User: The target is ribosomal protein L7Ae from Bacillota.

Target sequence: MPNKKYLSMLGMARRAGKLSMGHDMALKAVMEHKTELVIFASDVSQRLVGEFDVAIEKSKHDVTVSIIPETINDIHRALGYKAGVITVDDINFSRRIKELINQEENEYGNKD

Starting minibinder sequence: RRRRRRREREFRRDLRELRREFLELVRDFAEDAKRRGESLEVLVREMEELREVFRLLLREKLREFERENQ

This is the structural model for those sequences.
């Protein structure tokens, strides 16, 4: 089964060196103002998400948080790296990935 | 000279891998468009976007290679 478009685009961003994957690298990217998008796997703890919410507020930058339906294992399968949190560290990739995530969410919301 | 040749081989391998992954991305988008019944106009627009992504990736790889060869 092919990956969702945002997962495939995340793979390309990783090849371009534009992802920070894992807690320490993602938090650093937020605090250094490298990113406009933080993505969480569905199975991360609320404590982790809250930690990033605080960091984003302290950074004084607009950073979008998305929690995707994929688990950490799904991300490992799709991207080749096990991470519960990922930042997208490029404005063009961030903008496009946000659009692709929103596109997938709208399809679920349109099932009605 | 040996270090330069090694870097060139690594660079070419990286380009082949990037091309392979890009083709997989194109396949994923094309299959999604088919499932969604997207119009030809939408598909063309998406393919134009992917082409631009690939150009940016290539440009970045060339910059990295040039920095390492200085």
């Amino acid at each position: 089964m092919p990956n969702k478009k945002y997962l495939s685009m995340l793979g390309m961003a990783r090849r371009a060196g534009k992802l920070s994957m894992g807690h320490d690298m993602a938090l650093k990217a937020v605090m250094e103002h490298k990113t406009e998008l933080v993505i969480f796997a569905s199975d991360v703890s609320q404590r982790l998400v809250g930690e990033f919410d605080v960091a984003i507020e302290k950074s004084k930058h607009d950073v979008t948080v998305s929690i995707i339906p994929e688990t950490i294992n799904d991300i490992h399968r799709a991207l080749g790296y096990k991470a519960g949190v990922i930042t997208v560290d490029d404005i063009n990739f961030s903008r496009r990935i946000k659009e692709l995530i929103n596109q997938e969410e709208n399809e679920y919301g349109n099932k009605d | 000279r040996r270090r330069r040749r090694r870097r060139e081989r690594e660079f070419r391998r990286d380009l082949r891998e990037l091309r392979r992954e890009f083709l997989e991305l194109v396949r994923d988008f094309a299959e999604d468009a088919k499932r969604r019944g997207e119009s030809l106009e939408v598909l063309v627009r998406e393919m134009e976007e992917l082409r631009e992504v690939f150009r940016l990736l290539l440009r970045e790889k060339l910059r990295e290679f040039e920095r390492e060869n200085q």

Plausible as they are, the structures and binding effects discussed here are computed predictions, not measurements.

What happens with Glu21Lys, Phe22Tyr and Glu31Met in the binder's first helix?

Model: Predicted affinity is lower. In the starting design, Glu21 forms a salt bridge with target Arg15, while Phe22 and Glu31 rest against target Met12 and Pro2. The mutant cannot be placed reliably, so its contacts are unknown. Lysine could repel Arg15, but no substitution can be singled out.

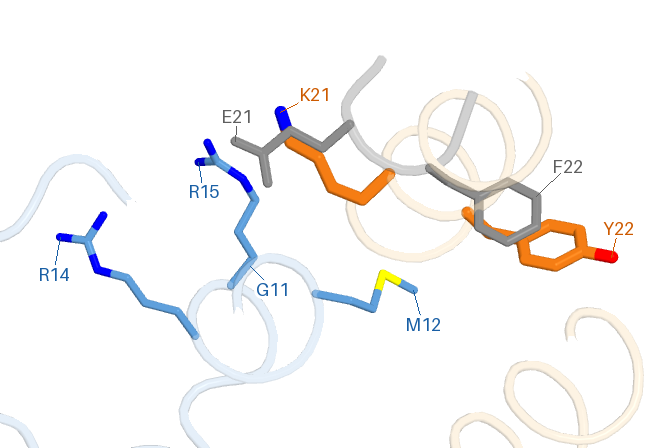
Glu21Lys and Phe22Tyr near target Met12 and Arg15, with old side chains gray, new ones orange and target residues blue. In every panel, a dashed line is a polar contact in that particular model; some don't hold up in repeat predictions, and the text doesn't count them.

User: What about Leu50Val, in the second helix?

Model: It is predicted to weaken binding. Leu50 only grazes target Met9, and the valine mutant has no dependable binding position. So faint a contact explains little, though valine's poorer fit to helices may matter.

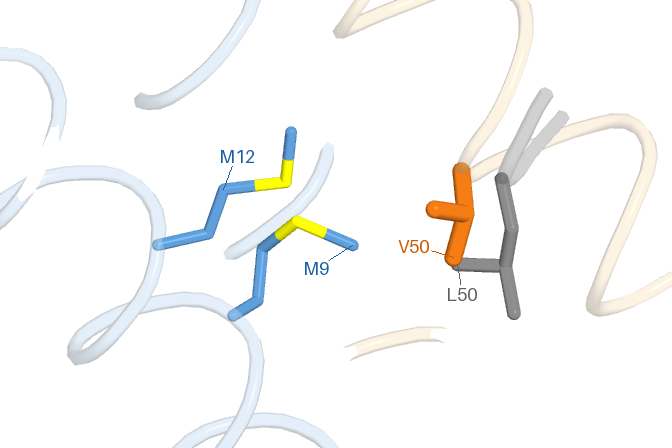
Leu50Val beside target Met9 and Met12.

User: And Asp28Leu with Arg36Lys?

Model: Computed binding stays about level, so the starting design remains the running best. Leu28 gives up aspartate's hydrogen bond to target Ser8 and lies against target Asn3. Lys36 keeps arginine's salt bridge to target Glu107 and hydrogen-bonds to Gln103, but loses the bridge to Glu104. Elsewhere, binder Phe22 and Glu46 lose contacts. Gains and losses may roughly cancel.

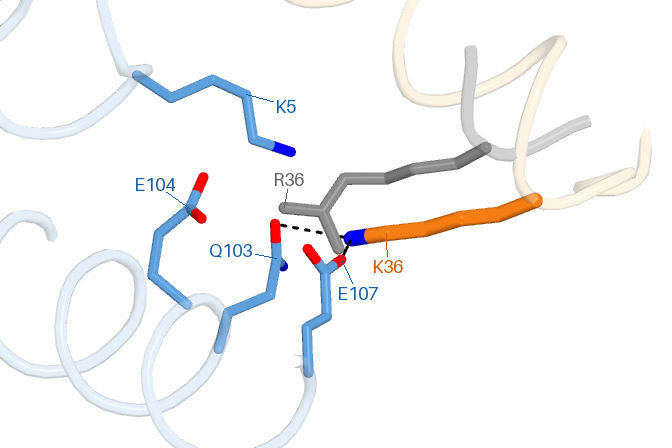
Arg36Lys with target Lys5, Gln103, Glu104 and Glu107.

User: How does a mutant carrying Glu21Gln, Arg36Tyr and Glu46Tyr fare?

Model: These substitutions are expected to hurt binding. Each removes a charge that pairs with the target: Glu21 with Arg15, Arg36 with Glu104 and Glu107, and Glu46 with Lys5. No trustworthy complex emerges, perhaps because so much attraction disappears at once.

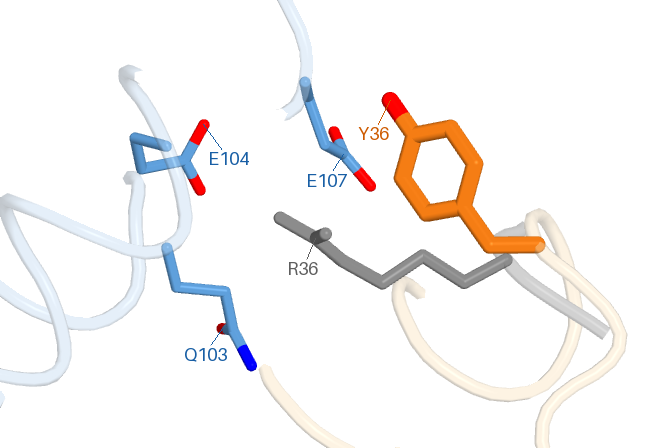
Arg36Tyr near target Gln103, Glu104 and Glu107, with the mutant laid onto the earlier design's pose.

User: Suppose Glu21Gln is paired with Glu31Val?

Model: Computed binding goes down, and the binder's placement is again uncertain. Glutamine cannot reproduce the salt bridge to target Arg15, and valine replaces a residue touching target Pro2 with one less suited to a helix. Either could contribute.

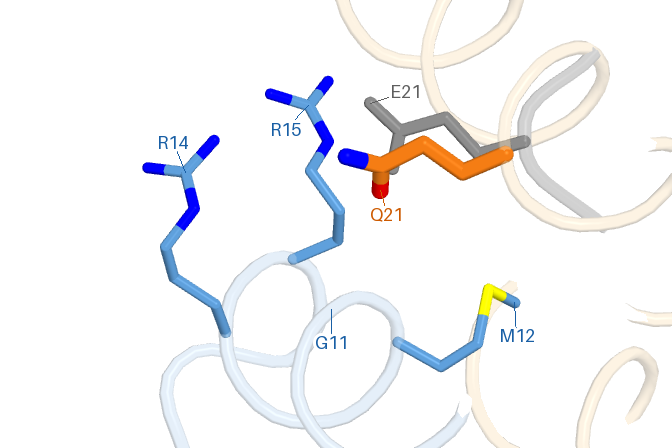
Glu21Gln near target Gly11, Met12, Arg14 and Arg15.

User: What does Val42Glu do in the second helix?

Model: It is predicted to boost binding, and this mutant becomes the running best. Neither valine nor glutamate touches the target consistently, so contacts do not explain the gain. Glutamate may stabilize the helix or be drawn toward the target's positive charges from a distance.

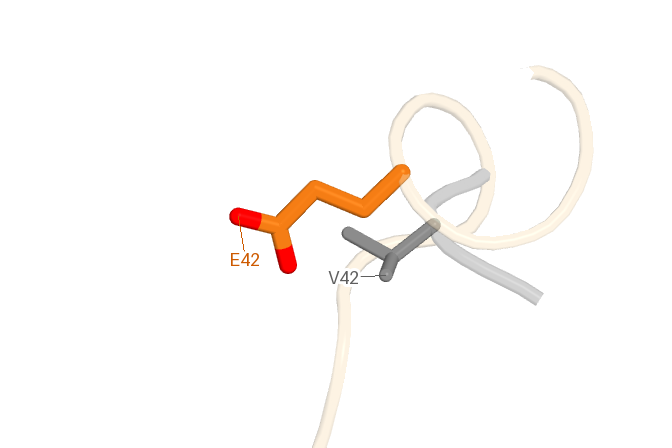
Val42Glu, with no target residue close enough to be drawn.

User: On that background, what about Asp28Leu, Phe54Tyr and Glu64Gln?

Model: Predicted affinity is lower, so these are not kept. Asp28 touches target Pro2 and hydrogen-bonds to Ser8, whereas leucine lies along target Asn3, Lys4 and Lys5. Binder positions 54 and 64 make no lasting contact before or after. Binder Glu60 reaches target Ala16, but binder Arg35 loses a salt bridge to target Glu107. The lost polar interactions may outweigh the new packing.

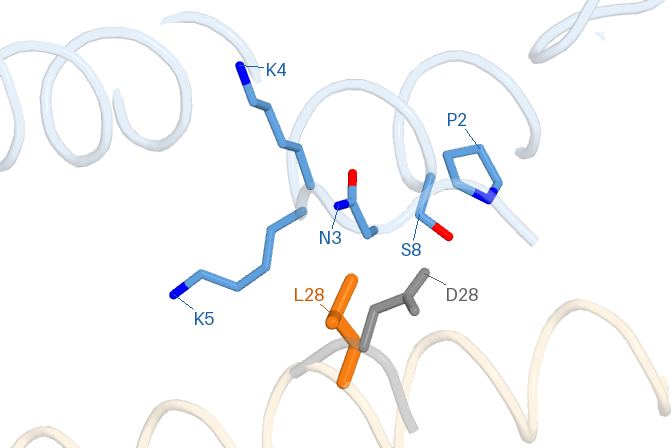
Asp28Leu with target Pro2, Asn3, Lys4, Lys5 and Ser8.

User: And Leu25Ala, Phe54Tyr and Leu57Gly together?

Model: Computed binding goes up sharply, making this the running best. Leu25 packs against target Ser8, Met9 and Met12, and Leu57 against target Met12, Arg15 and Ala16. Their small replacements only brush this surface, and Tyr54 just reaches Met12. Meanwhile, binder Glu38 and Glu46 gain salt bridges to target Lys5 and Arg96, respectively, and binder Glu60 meets target Ala16. Less bulk may let the helices settle more favorably, though no single substitution can take the credit.

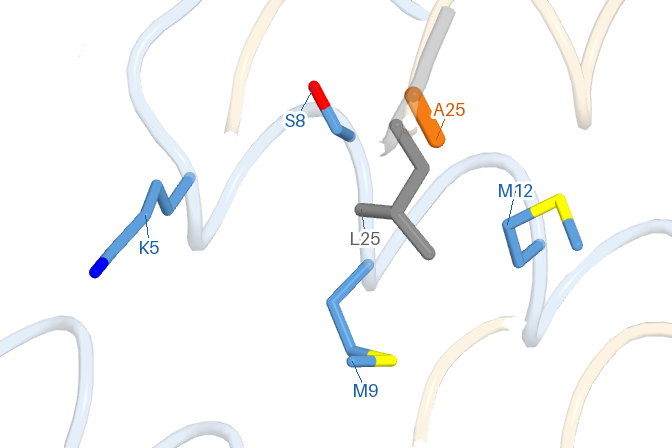
Leu25Ala facing target Lys5, Ser8, Met9 and Met12.

User: What is the effect of Phe22Tyr with Asp28Lys?

Model: The pair is predicted to diminish binding, and is dropped. Tyr22 sits against target Met12, as phenylalanine does. Lys28 keeps aspartate's hydrogen bond to the backbone of target Asn3 but loses the one to Ser8. It also brings positive charge beside target Lys4, which may be unfavorable, and several packing contacts elsewhere disappear.

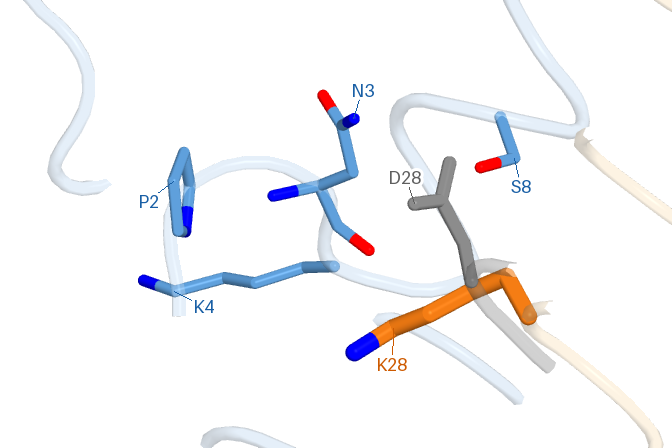
Asp28Lys near target Pro2, Asn3, Lys4 and Ser8.

User: How about Asp28Gln, Arg35His and Glu38Gln?

Model: Predicted affinity is essentially unchanged, and the running best stands. Gln28 retains the hydrogen bonds to target Ser8 and the Asn3 backbone, and adds one to the Lys4 backbone. His35 loses the salt bridge to target Glu107, and Gln38, in the binder's loop, loses the one to target Lys5. Either those bridges matter little or Gln28 compensates.

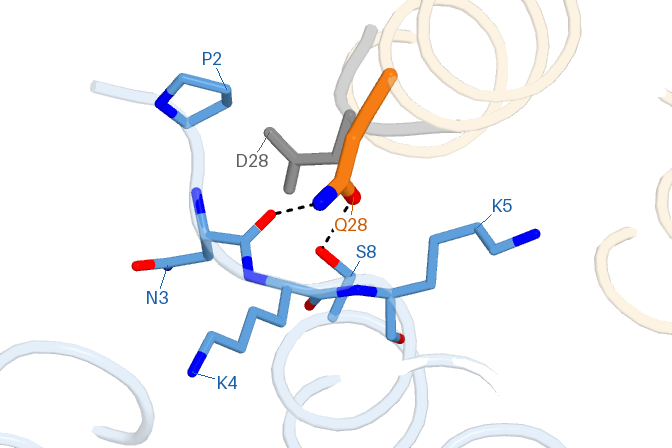
Asp28Gln with target Pro2, Asn3, Lys4, Lys5 and Ser8.

User: What happens with Glu49Phe, Leu56Thr and Glu60Asp, all in the second helix?

Model: Computed binding goes down steeply. In the running best, Glu49 forms a salt bridge with target Arg96, Leu56 packs against target Phe93, and Glu60 touches target Ala16. The mutant has no reliable arrangement on the target. Losing a charge pair while shortening the other side chains could undermine this helix's hold.

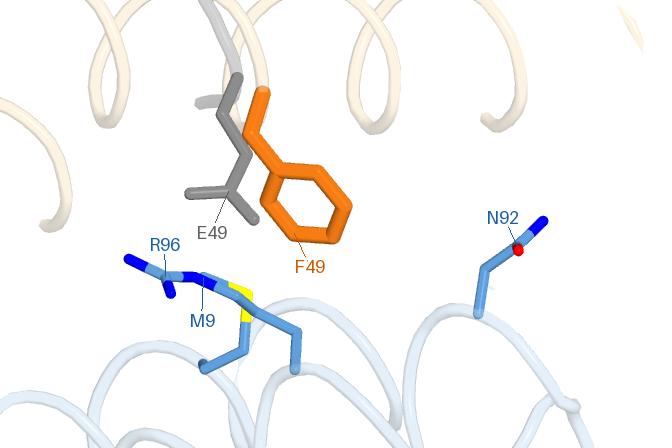
Glu49Phe near target Met9, Asn92 and Arg96.

User: And Glu60Leu alone?

Model: It is predicted to weaken binding greatly. Glutamate rests against target Ala16, while leucine contacts target Lys18 instead. Salt bridges vanish far away, between binder Arg35 and target Glu107 and between binder Glu46 and target Arg96. A purely hydrophobic side chain at this polar edge may shift the whole binder.

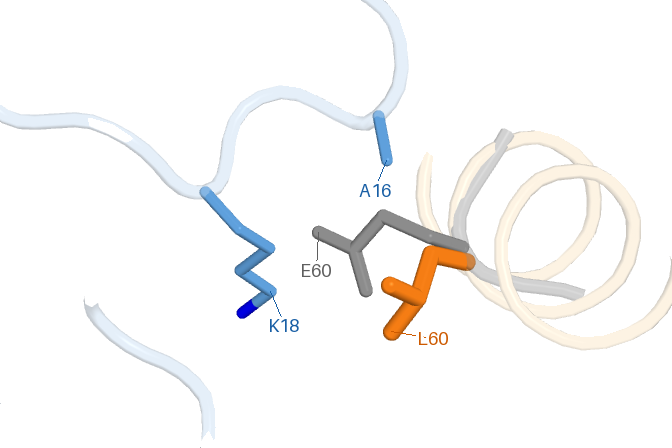
Glu60Leu near target Ala16 and Lys18, with the old binder laid onto the new pose.

User: What does Glu49Met do by itself?

Model: It is expected to hurt binding, so the running best is unchanged. Methionine packs against target Met9, Arg96 and Leu100, but cannot form glutamate's salt bridge with Arg96. Binder Glu46 loses its bridge to that arginine too. The added hydrophobic contact apparently does not repay the loss of Arg96's acidic partners.

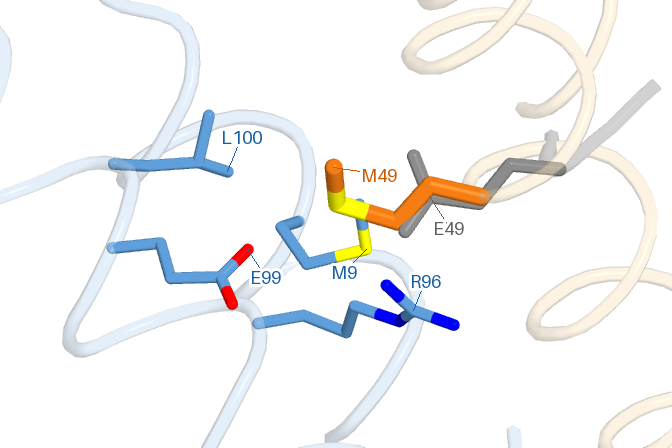
Glu49Met among target Met9, Arg96, Glu99 and Leu100.

User: What about combining Glu17Asp, Asp28Leu and Glu46Asp?

Model: Predicted affinity is higher, and all three enter the running best. Asp17 loses the salt bridge to target Arg15, and Asp46 keeps the bridge to target Arg96 but not to Lys5. Leu28 trades hydrogen bonds for packing along target Asn3, Lys4 and Lys5. Binder Glu24 and Leu50 also gain contacts with target Met1 and Met9, respectively. Better packing may be responsible, but Asp28Leu also appears in mutants that bring no gain, so it cannot be credited alone.

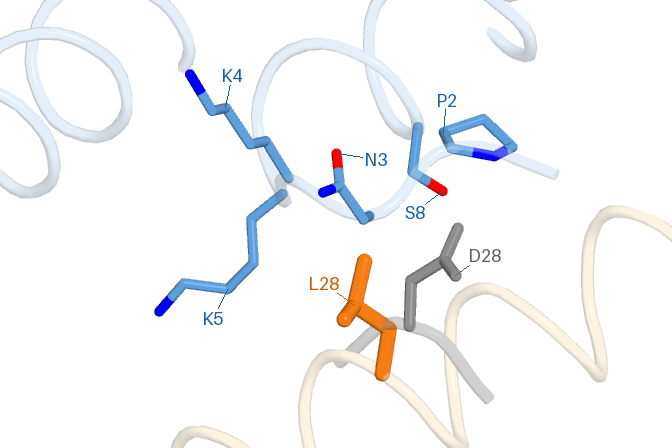
Asp28Leu alongside target Pro2, Asn3, Lys4, Lys5 and Ser8.

User: From there, how do Asp17Glu, Phe22Tyr and Glu60Lys fare?

Model: Computed binding holds roughly steady, and they are not carried forward. Glu17 restores the salt bridge to target Arg15, and Tyr22 preserves the contact with target Met12. Lys60 touches target Ala16, as glutamate does, and also Gly17. This suggests that position 60 needs a long, polar side chain more than a particular charge, although the other substitutions could mask a cost.

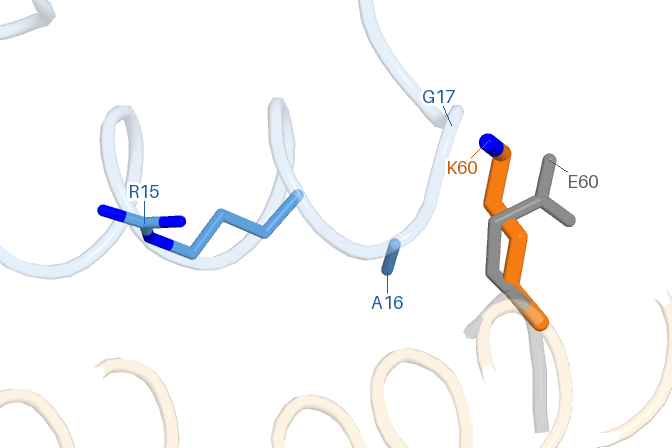
Glu60Lys near target Arg15, Ala16 and Gly17.

User: And Glu21Gln together with Glu49Met?

Model: This pair is predicted to strengthen binding, giving a new running best. Gln21 stays against target Met12 and replaces the salt bridge with hydrogen bonds to target Arg15 and the Gly11 backbone. Met49 gives up its bridge to target Arg96 and packs against Met9, Asn92, Phe93 and Arg96. Binder Glu42 now pairs with Arg96, alongside Asp46, and binder Arg45 pairs with target Glu99.

Both substitutions appear earlier in losing mutants, so context matters. Methionine may be affordable here because Arg96 still has acidic partners.

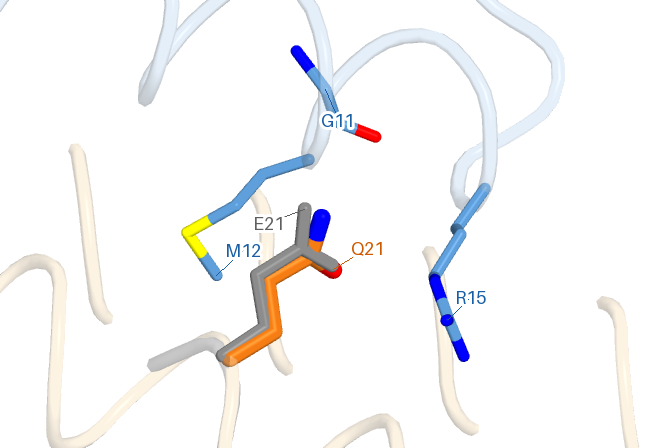
Glu21Gln with target Gly11, Met12 and Arg15.

User: What about Asp17Gly, Gln21Arg and Leu28Arg?

Model: Predicted affinity is much lower, and the binder sits differently on the target. Gly17 loses aspartate's faint contact with target Arg15. Arg21 abandons glutamine's hydrogen bonds and lands on target Ile91, while Arg28 leaves target Asn3, Lys4 and Lys5 to skim Arg15, Ala16 and Gly17. In the old orientation, both arginines would face positive charges, which may drive the move. Glycine may also loosen the helix.

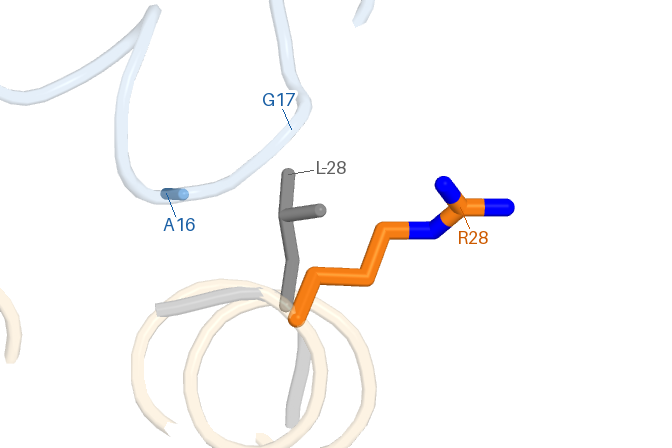
Leu28Arg near target Ala16 and Gly17, with the old binder laid onto the new pose.

User: Which design is best overall?

Model: The one carrying Glu17Asp, Glu21Gln, Leu25Ala, Asp28Leu, Val42Glu, Glu46Asp, Glu49Met, Phe54Tyr and Leu57Gly. Its predicted affinity is far higher than the starting design's, and its interface is modelled with confidence.

Final sequence: RRRRRRREREFRRDLRDLRRQFLEAVRLFAEDAKRRGESLEELVRDMEMLREVYRLGLREKLREFERENQ

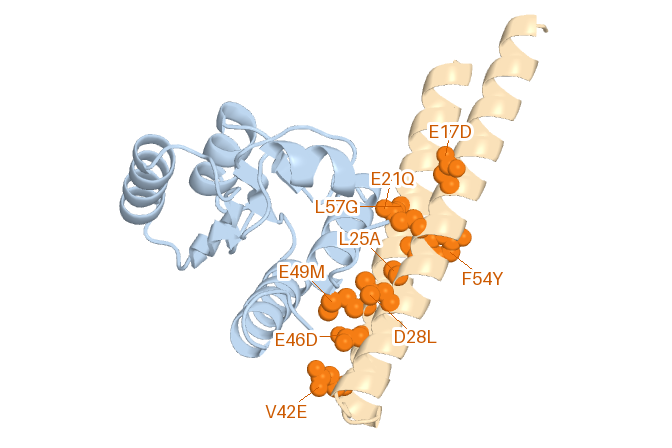
The final complex, with the target pale blue, the binder pale orange and side chains that differ from the start as orange spheres.

User: What does this target want from a binder?

Model: The predictions favor hydrophobic coverage of target Met9, Met12, Phe93 and Leu100, supplied by binder Phe22, Phe29, Met49, Leu50, Val53, Tyr54 and Leu56. Small residues at binder positions 25 and 57 do well, though they are tested only together and with Tyr54.

Around that center, they favor complementary polar groups: acids at binder positions 42 and 46 for target Arg96, acids at 32 and 38 for target Lys5, and a positive residue at 36 for target Glu107. Binder position 21 suits glutamate or, in the final setting, glutamine beside target Arg15. Position 28 accepts aspartate, glutamine or leucine, depending on context.

The predictions disfavor valine at binder position 50, leucine at 60, and replacing Glu49 when that leaves target Arg96 without an acidic partner. Positive residues at binder positions 21 and 28 are also best avoided, as every mutant carrying one has lower predicted affinity, albeit always alongside other substitutions.